Student: The target is a cupin domain-containing protein from Bacteroidota, possibly a single domain of it: MEIKTNQATKNRPEGDRVIDAPYVFIDIPGFVEQLKSEKSWEKNDRNGITVFKSAGLTMVITALKSGAVLNHQRMEEFFTLQVMQGEIQTETDGKIVQSIQGQVAVFHPNMAHTILALSDSVLMMTTYVCT

The starting binder is an antibody Fv, with heavy (HC) and light (LC) chains each numbered sequentially: VH: EVQLVQSGAEVKKPGSSVKVSCKASGGSFSKYYISWVRQAPGQGLEWMGVIIPAFDLTNYAQKFQGRVTITADESTSTAYMELSSLRSEDTAVYYCARRGDDPFVFDSWGQGTLVTVSS VL: NFMLTQPHSVSESPGKTVTISCTRSSGSIDDGFVQWYQQRPGSAPTTVIYEDDKRPSGVPDRFSGSIDSSSNSASLTISGLKTEDEADYYCQSTDSSLRVFVFGGGTKLTVL

Co-folded model of the target and the binder:
Amino acid sequence: MEIKTNQATKNRPEGDRVIDAPYVFIDIPGFVEQLKSEKSWEKNDRNGITVFKSAGLTMVITALKSGAVLNHQRMEEFFTLQVMQGEIQTETDGKIVQSIQGQVAVFHPNMAHTILALSDSVLMMTTYVCT
Amino acid sequence: EVQLVQSGAEVKKPGSSVKVSCKASGGSFSKYYISWVRQAPGQGLEWMGVIIPAFDLTNYAQKFQGRVTITADESTSTAYMELSSLRSEDTAVYYCARRGDDPFVFDSWGQGTLVTVSS
Amino acid sequence: NFMLTQPHSVSESPGKTVTISCTRSSGSIDDGFVQWYQQRPGSAPTTVIYEDDKRPSGVPDRFSGSIDSSSNSASLTISGLKTEDEADYYCQSTDSSLRVFVFGGGTKLTVL
């Protein structure tokens, strides 16, 4: 199995990391600290980092400032949304559901949703392709 | 590609109100911010406010607070801007603009609606 | 609140390079991303630079953006000027709350 990495960029000079291997240990507190220290967090209402990515599974940690809106288009993947910190609202199919720290939402493929951060929030976002 | 089509030009008297519409076609309306920006003749661009249609949430520039109301109807993919207590300095072209996945970039603009306030 | 100050007009010959400045009056230019818009007479604005220095698809690489934190300013640079570049140019940024949007006063570019 080939080890996959992401590399540093101008916007993420400490961005070198393994994103796929036989197993990957994800230091969520460390990544959250990194997201909140980066220039993108200073200049934007969001910042995110992919912490795992294979053909069938992608995991992203996303930080949002209060009032930020994040759209997730219809996709052929399952999508999960776990609130690590803060509070959010999620709109899907005309319904609005509030989620707080520790709560998880799961969406079947082909569902669109819009996320509103009610406070500064940190989310674990996972997509999964069922094969 | 999203296209924003606005209602036609209007002539209004001082003290009245105007309501401009902005219809989105060719894409999702509710997933993005819709902002209103105006431009007086020969002048620069001035941001008026924004709506997030999915949550019916608005934020207005302080200059227009109390006079502007921005609404959206998701069933028709249409945003509205109503400006009340019109004055001659409100004569301007009024644009709607969509913010895309980059929340600070206006990636689509309507064609503009000229509102003339004259006695 | 802050203002973004641009020169009222600039002019330059075809093939040359022009730089349009955008100076922030209070707070730091680094508090938010800077966008640049081009507007031709009778038309809605279009984006030529976003997130300080990025170009949308279809915008020529002769358009570039930069930030100078020491002068608290942003710049739009257009190299290899063409007559079609004649337009008004606006910078835009946000306040530290990221909820209020501010445009510069605009710069009329004339290509002679």

Which site does it cover?

Tutor: The HC lies against strands carrying target Val69, Thr114 and Leu116, while the LC meets a loop around target Lys43. All structures and binding outcomes here are computed, with no experiment behind them.

Student: Calling the best design so far the reference, how does HC Ile52→Leu + HC Phe104→Val fare against it?

Tutor: It is predicted to fare far better and becomes the reference. HC Leu52 keeps target Val69 and adds Leu116, plausibly extending the hydrophobic packing. HC Val104 trades target Asn44 and Asp45 for Arg46, and the HC Tyr33 hydrogen bond moves from the backbone of target Val69 to that of Gly67. Neither substitution can be credited alone.

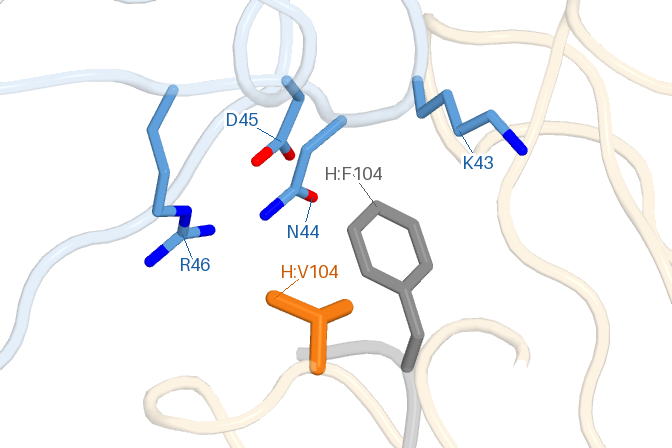
HC Phe104→Val beside target Lys43 to Arg46, with the old side chain gray, the new orange and the target blue. The close-ups each come from a single predicted structure, whose polar contacts are dashed; the text goes by what most predictions agree on, which may be fewer bonds.

Student: Is the binder worse after HC Tyr33→Asn + LC Asp52→Ser?

Tutor: Yes, far worse in the prediction. HC Tyr33 touched target Gly67 and Val69, and LC Asp52 formed a salt bridge with target Lys43. Losing these may be the cause, but the mutant cannot be placed reliably.

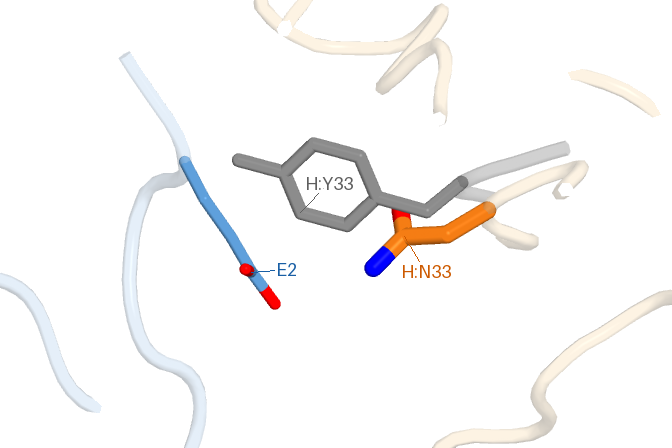
HC Tyr33→Asn with target Glu2, the old binder overlaid on the new pose.

Student: Is HC Ala54→Leu + LC Ser96→Lys neutral for binding?

Tutor: No, it is predicted to be beneficial, and both carry forward. HC Ala54 only grazed target Ile96, whereas leucine reaches Glu91 and Thr114. That packing may outweigh the hydrogen bonds LC Ser96 made to target Asp45 and Lys65, which lysine gives up.

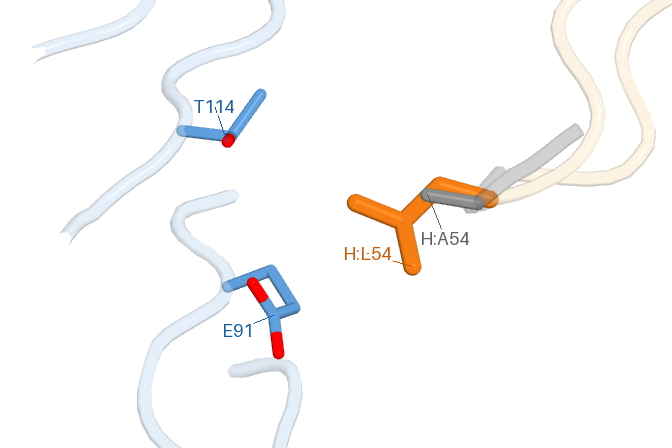
HC Ala54→Leu with target Glu91 and Thr114.

Student: Could HC Leu57→Tyr + HC Val104→Phe boost binding?

Tutor: Yes, a boost is predicted, making this the reference. HC Leu57 touched only target Leu116, while the broader tyrosine also covers Gly67 and Leu118. The restored HC Phe104 rests on target Asn44, which valine merely brushed. Either ring may help.

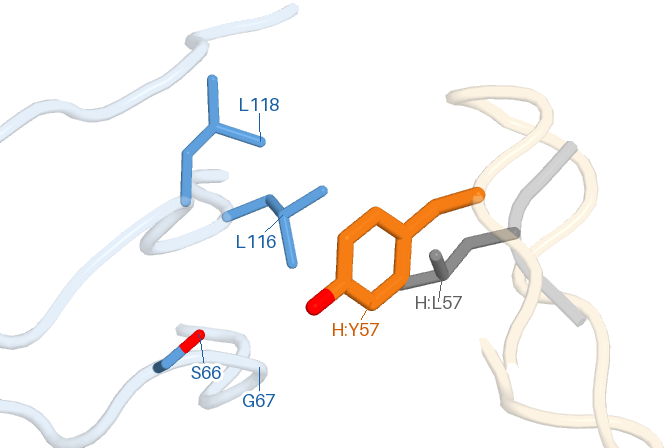
HC Leu57→Tyr with target Gly67, Leu116 and Leu118.

Student: How does HC Tyr33→Phe + HC Tyr57→Glu fare?

Tutor: Far worse by prediction, so the reference stays. HC Phe33 keeps target Val69 but lacks the hydroxyl that bonded to Gly67. HC Glu57 retains only target Leu116, and its charge probably suits that nonpolar patch poorly.

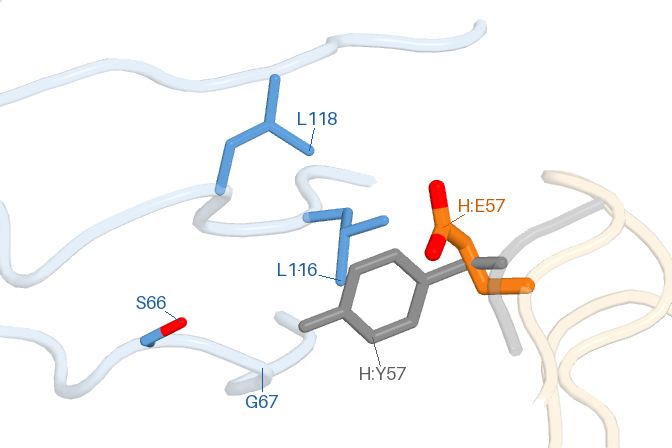
HC Tyr57→Glu with target Gly67, Leu116 and Leu118.

Student: Is binding worse after HC Tyr33→Arg + HC Tyr57→Leu?

Tutor: Yes, it is modelled as worse. HC Arg33 preserves the hydrogen bond to target Gly67 but leaves Val69, and HC Leu57 gives up target Gly67 and Leu118. Keeping the bond apparently cannot offset the lost packing.

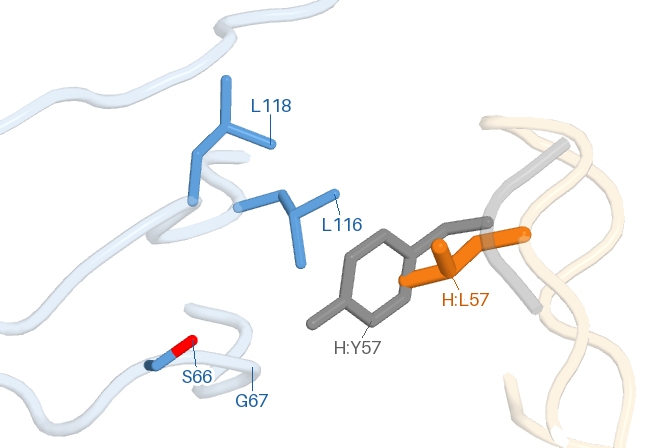
HC Tyr57→Leu with target Gly67, Leu116 and Leu118.

Student: Is HC Phe55→Gln + LC Leu98→Lys a neutral change?

Tutor: No, it is predicted to be highly detrimental. HC Phe55 spanned target Gln89, Thr90, Glu91, Ile96, Thr114 and Leu116, and LC Leu98 lay against target Asp45 and Lys65. Polar replacements may disrupt both patches, though the mutant has no dependable pose to show it.

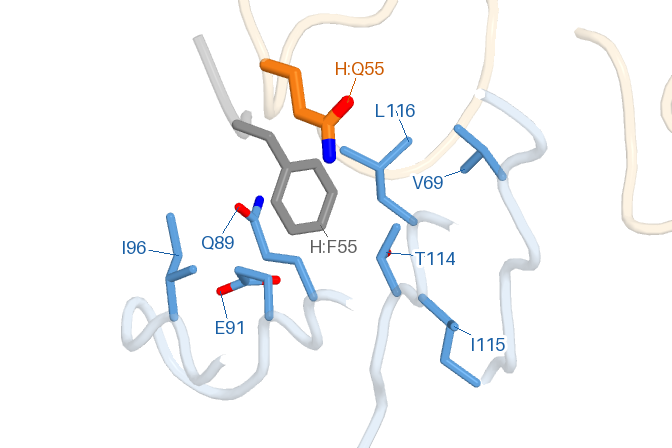
HC Phe55→Gln with target Gln89, Glu91, Ile96, Thr114 and Leu116.

Student: Could HC Leu52→Ile + HC Phe55→Val strengthen binding?

Tutor: No, a large reduction is expected, and the binder's placement is uncertain. Valine is probably too small to cover the ring's patch, and HC Ile52 lacked leucine's contact with target Leu116 in the starting design.

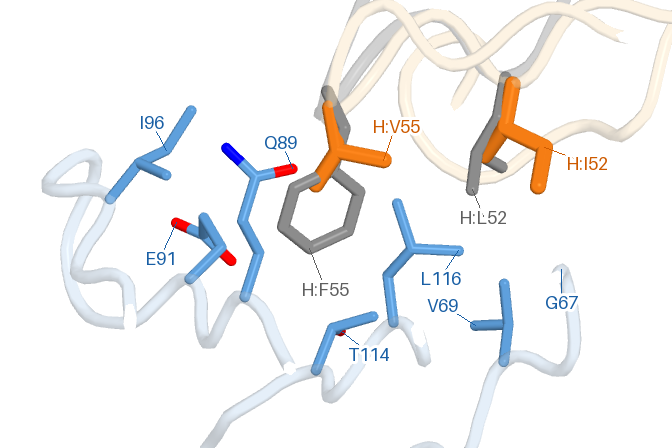
HC Leu52→Ile + HC Phe55→Val with target Val69, Ile96 and Leu116.

Student: How does HC Lys31→Arg + LC Phe33→Tyr compare?

Tutor: It is predicted to fare about equally and is not kept. HC Arg31 touches target Asn71 as lysine did, and LC Tyr33 holds target Lys43 while losing Asn44. Both largely preserve the side chain's character, which may explain the tolerance.

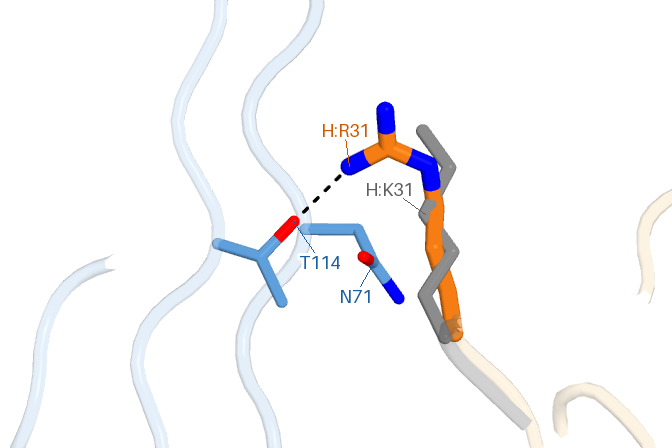
HC Lys31→Arg with target Asn71 and Thr114.

Student: Does LC Phe33→Tyr + LC Asp52→Ile make a worse binder?

Tutor: Yes, computed binding is far worse. LC Tyr33 again keeps target Lys43, but LC Ile52 cannot form aspartate's salt bridge to it. Since the previous mutant tolerated this tyrosine, the missing charge pair is the likelier cause.

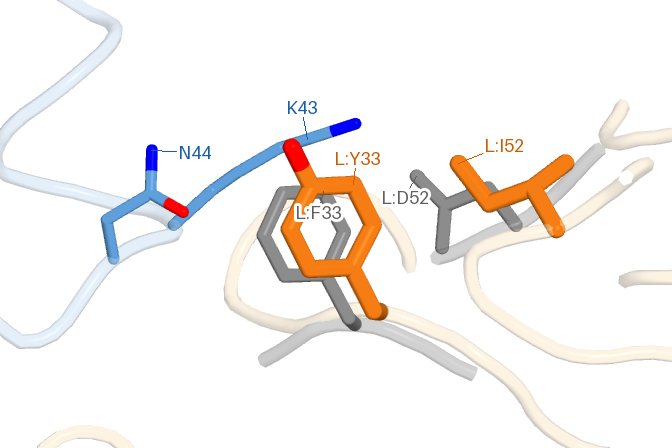
LC Phe33→Tyr + LC Asp52→Ile with target Lys43 and Asn44.

Student: Is HC Tyr57→Leu + LC Phe33→Tyr neutral?

Tutor: No, it is strongly detrimental in the prediction. LC Tyr33 keeps target Lys43 and Asn44 here, so suspicion falls on HC Leu57 losing target Gly67 and Leu118. The contacts do not explain why this drop exceeds that of the earlier mutant with HC Tyr57→Leu.

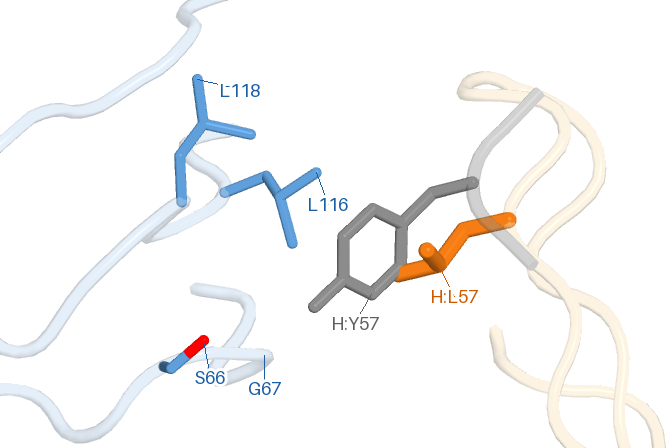
HC Tyr57→Leu with target Ser66, Gly67, Leu116 and Leu118.

Student: Could HC Tyr33→Val + LC Lys96→Tyr boost binding?

Tutor: No, predicted binding falls sharply. LC Tyr96 gains packing and backbone hydrogen bonds around target Lys43 and Asp45, where lysine only skimmed Lys65. However, HC Val33 loses target Gly67 and Val69, and LC Asp31 nears the like-charged target Glu42. Those costs apparently outweigh the new contacts.

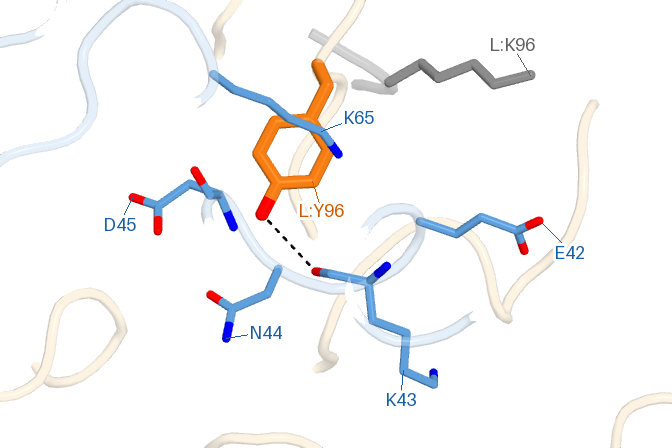
LC Lys96→Tyr with target Glu42 to Asp45 and Lys65.

Student: How does HC Tyr33→His + HC Pro103→Trp fare?

Tutor: Far worse, as modelled. HC His33 hardly reaches tyrosine's partners, target Gly67 and Val69. HC Trp103 touches target Asp45 just as proline did, so its bulk seems to offer no compensation.

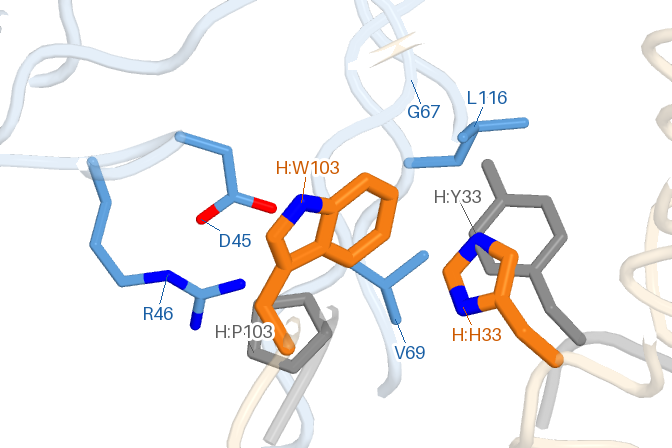
HC Tyr33→His + HC Pro103→Trp with target Asp45, Gly67 and Val69.

Student: Is the binder worse after LC Asp30→Tyr + LC Phe33→Arg?

Tutor: Yes, it is expected to bind far worse. LC Tyr30 replaces a salt bridge to target Lys43 with packing. LC Arg33 hydrogen-bonds to target Lys43 and Asn44, where the ring lay, but removing an acid and adding a positive charge beside a lysine is probably unfavorable.

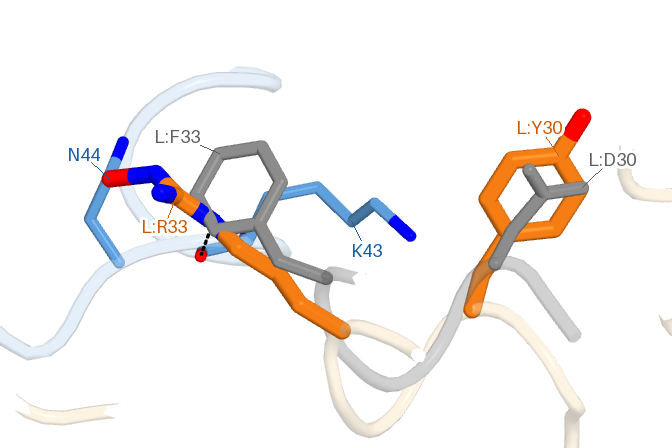
LC Asp30→Tyr + LC Phe33→Arg with target Lys43 and Asn44.

Student: Is HC Phe104→Gly + LC Asp52→Ser neutral for binding?

Tutor: No, a large loss is predicted. HC Gly104 has no side chain to rest on target Asn44, and LC Ser52 drops the salt bridge to target Lys43. Both may loosen the hold on that loop.

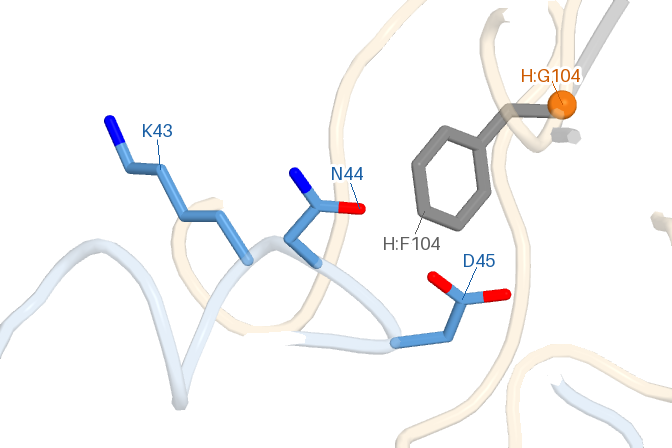
HC Phe104→Gly with target Lys43, Asn44 and Asp45.

Student: Could HC Ser28→Thr + LC Phe33→Glu improve binding?

Tutor: No, modelled binding is much reduced. HC position 28 has no lasting target contact either way, which points to LC Glu33 scarcely meeting target Lys43 and Asn44. Even a complementary charge seems unable to replace the ring's packing.

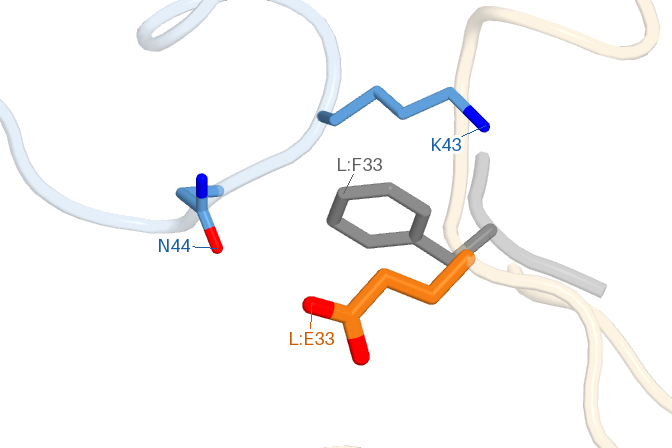
LC Phe33→Glu with target Lys43 and Asn44.

Student: How does LC Ile29→Trp + LC Phe33→Asn fare?

Tutor: It is predicted to fare far worse. LC Ile29 grazed target Lys43 and LC Phe33 covered Lys43 and Asn44, but neither replacement stays in contact. The LC Asp52 salt bridge also disappears, suggesting a wider disturbance.

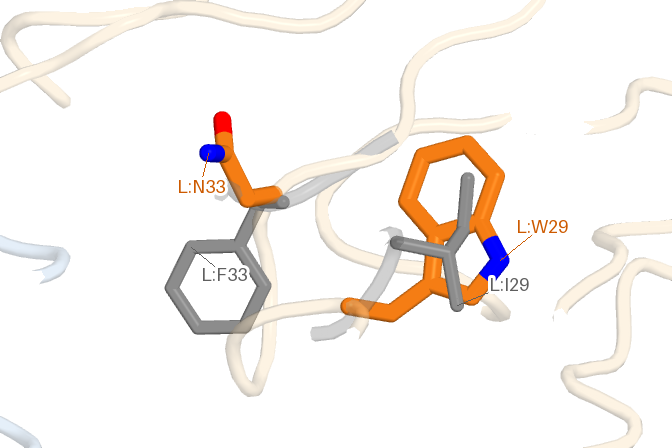
LC Ile29→Trp + LC Phe33→Asn, the old binder overlaid on the new pose, with no target residue near enough to draw.

Student: Which design is best overall?

Tutor: The one carrying HC Ile52→Leu + HC Ala54→Leu + HC Leu57→Tyr + LC Ser96→Lys, predicted to bind far better than the start through a confidently modelled interface: VH: EVQLVQSGAEVKKPGSSVKVSCKASGGSFSKYYISWVRQAPGQGLEWMGVILPLFDYTNYAQKFQGRVTITADESTSTAYMELSSLRSEDTAVYYCARRGDDPFVFDSWGQGTLVTVSS VL: NFMLTQPHSVSESPGKTVTISCTRSSGSIDDGFVQWYQQRPGSAPTTVIYEDDKRPSGVPDRFSGSIDSSSNSASLTISGLKTEDEADYYCQSTDKSLRVFVFGGGTKLTVL

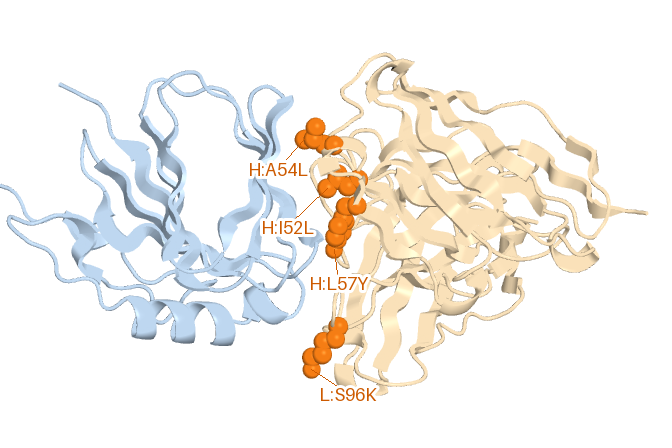
The final complex, with the target pale blue, the binder pale orange and side chains differing from the start as orange spheres.

Student: What does this target want from a binder?

Tutor: On the strands, the predictions favor broad hydrophobic and aromatic coverage. That means HC Leu52 on target Val69 and Leu116, HC Leu54 and Phe55 around target Glu91 and Thr114, and HC Tyr57 reaching target Leu118. HC Tyr33 supplies both a ring for target Val69 and a hydroxyl for the Gly67 backbone.

At the loop, they favor LC Asp30 and Asp52 pairing with target Lys43, an aromatic ring at LC position 33, HC Phe104 on target Asn44, and LC Leu98 against target Asp45 and Lys65. They disfavor shrinking or charging the rings at HC 33, 55 and 57 or LC 33, and removing either acid. Because substitutions came in pairs, each position's share remains an inference.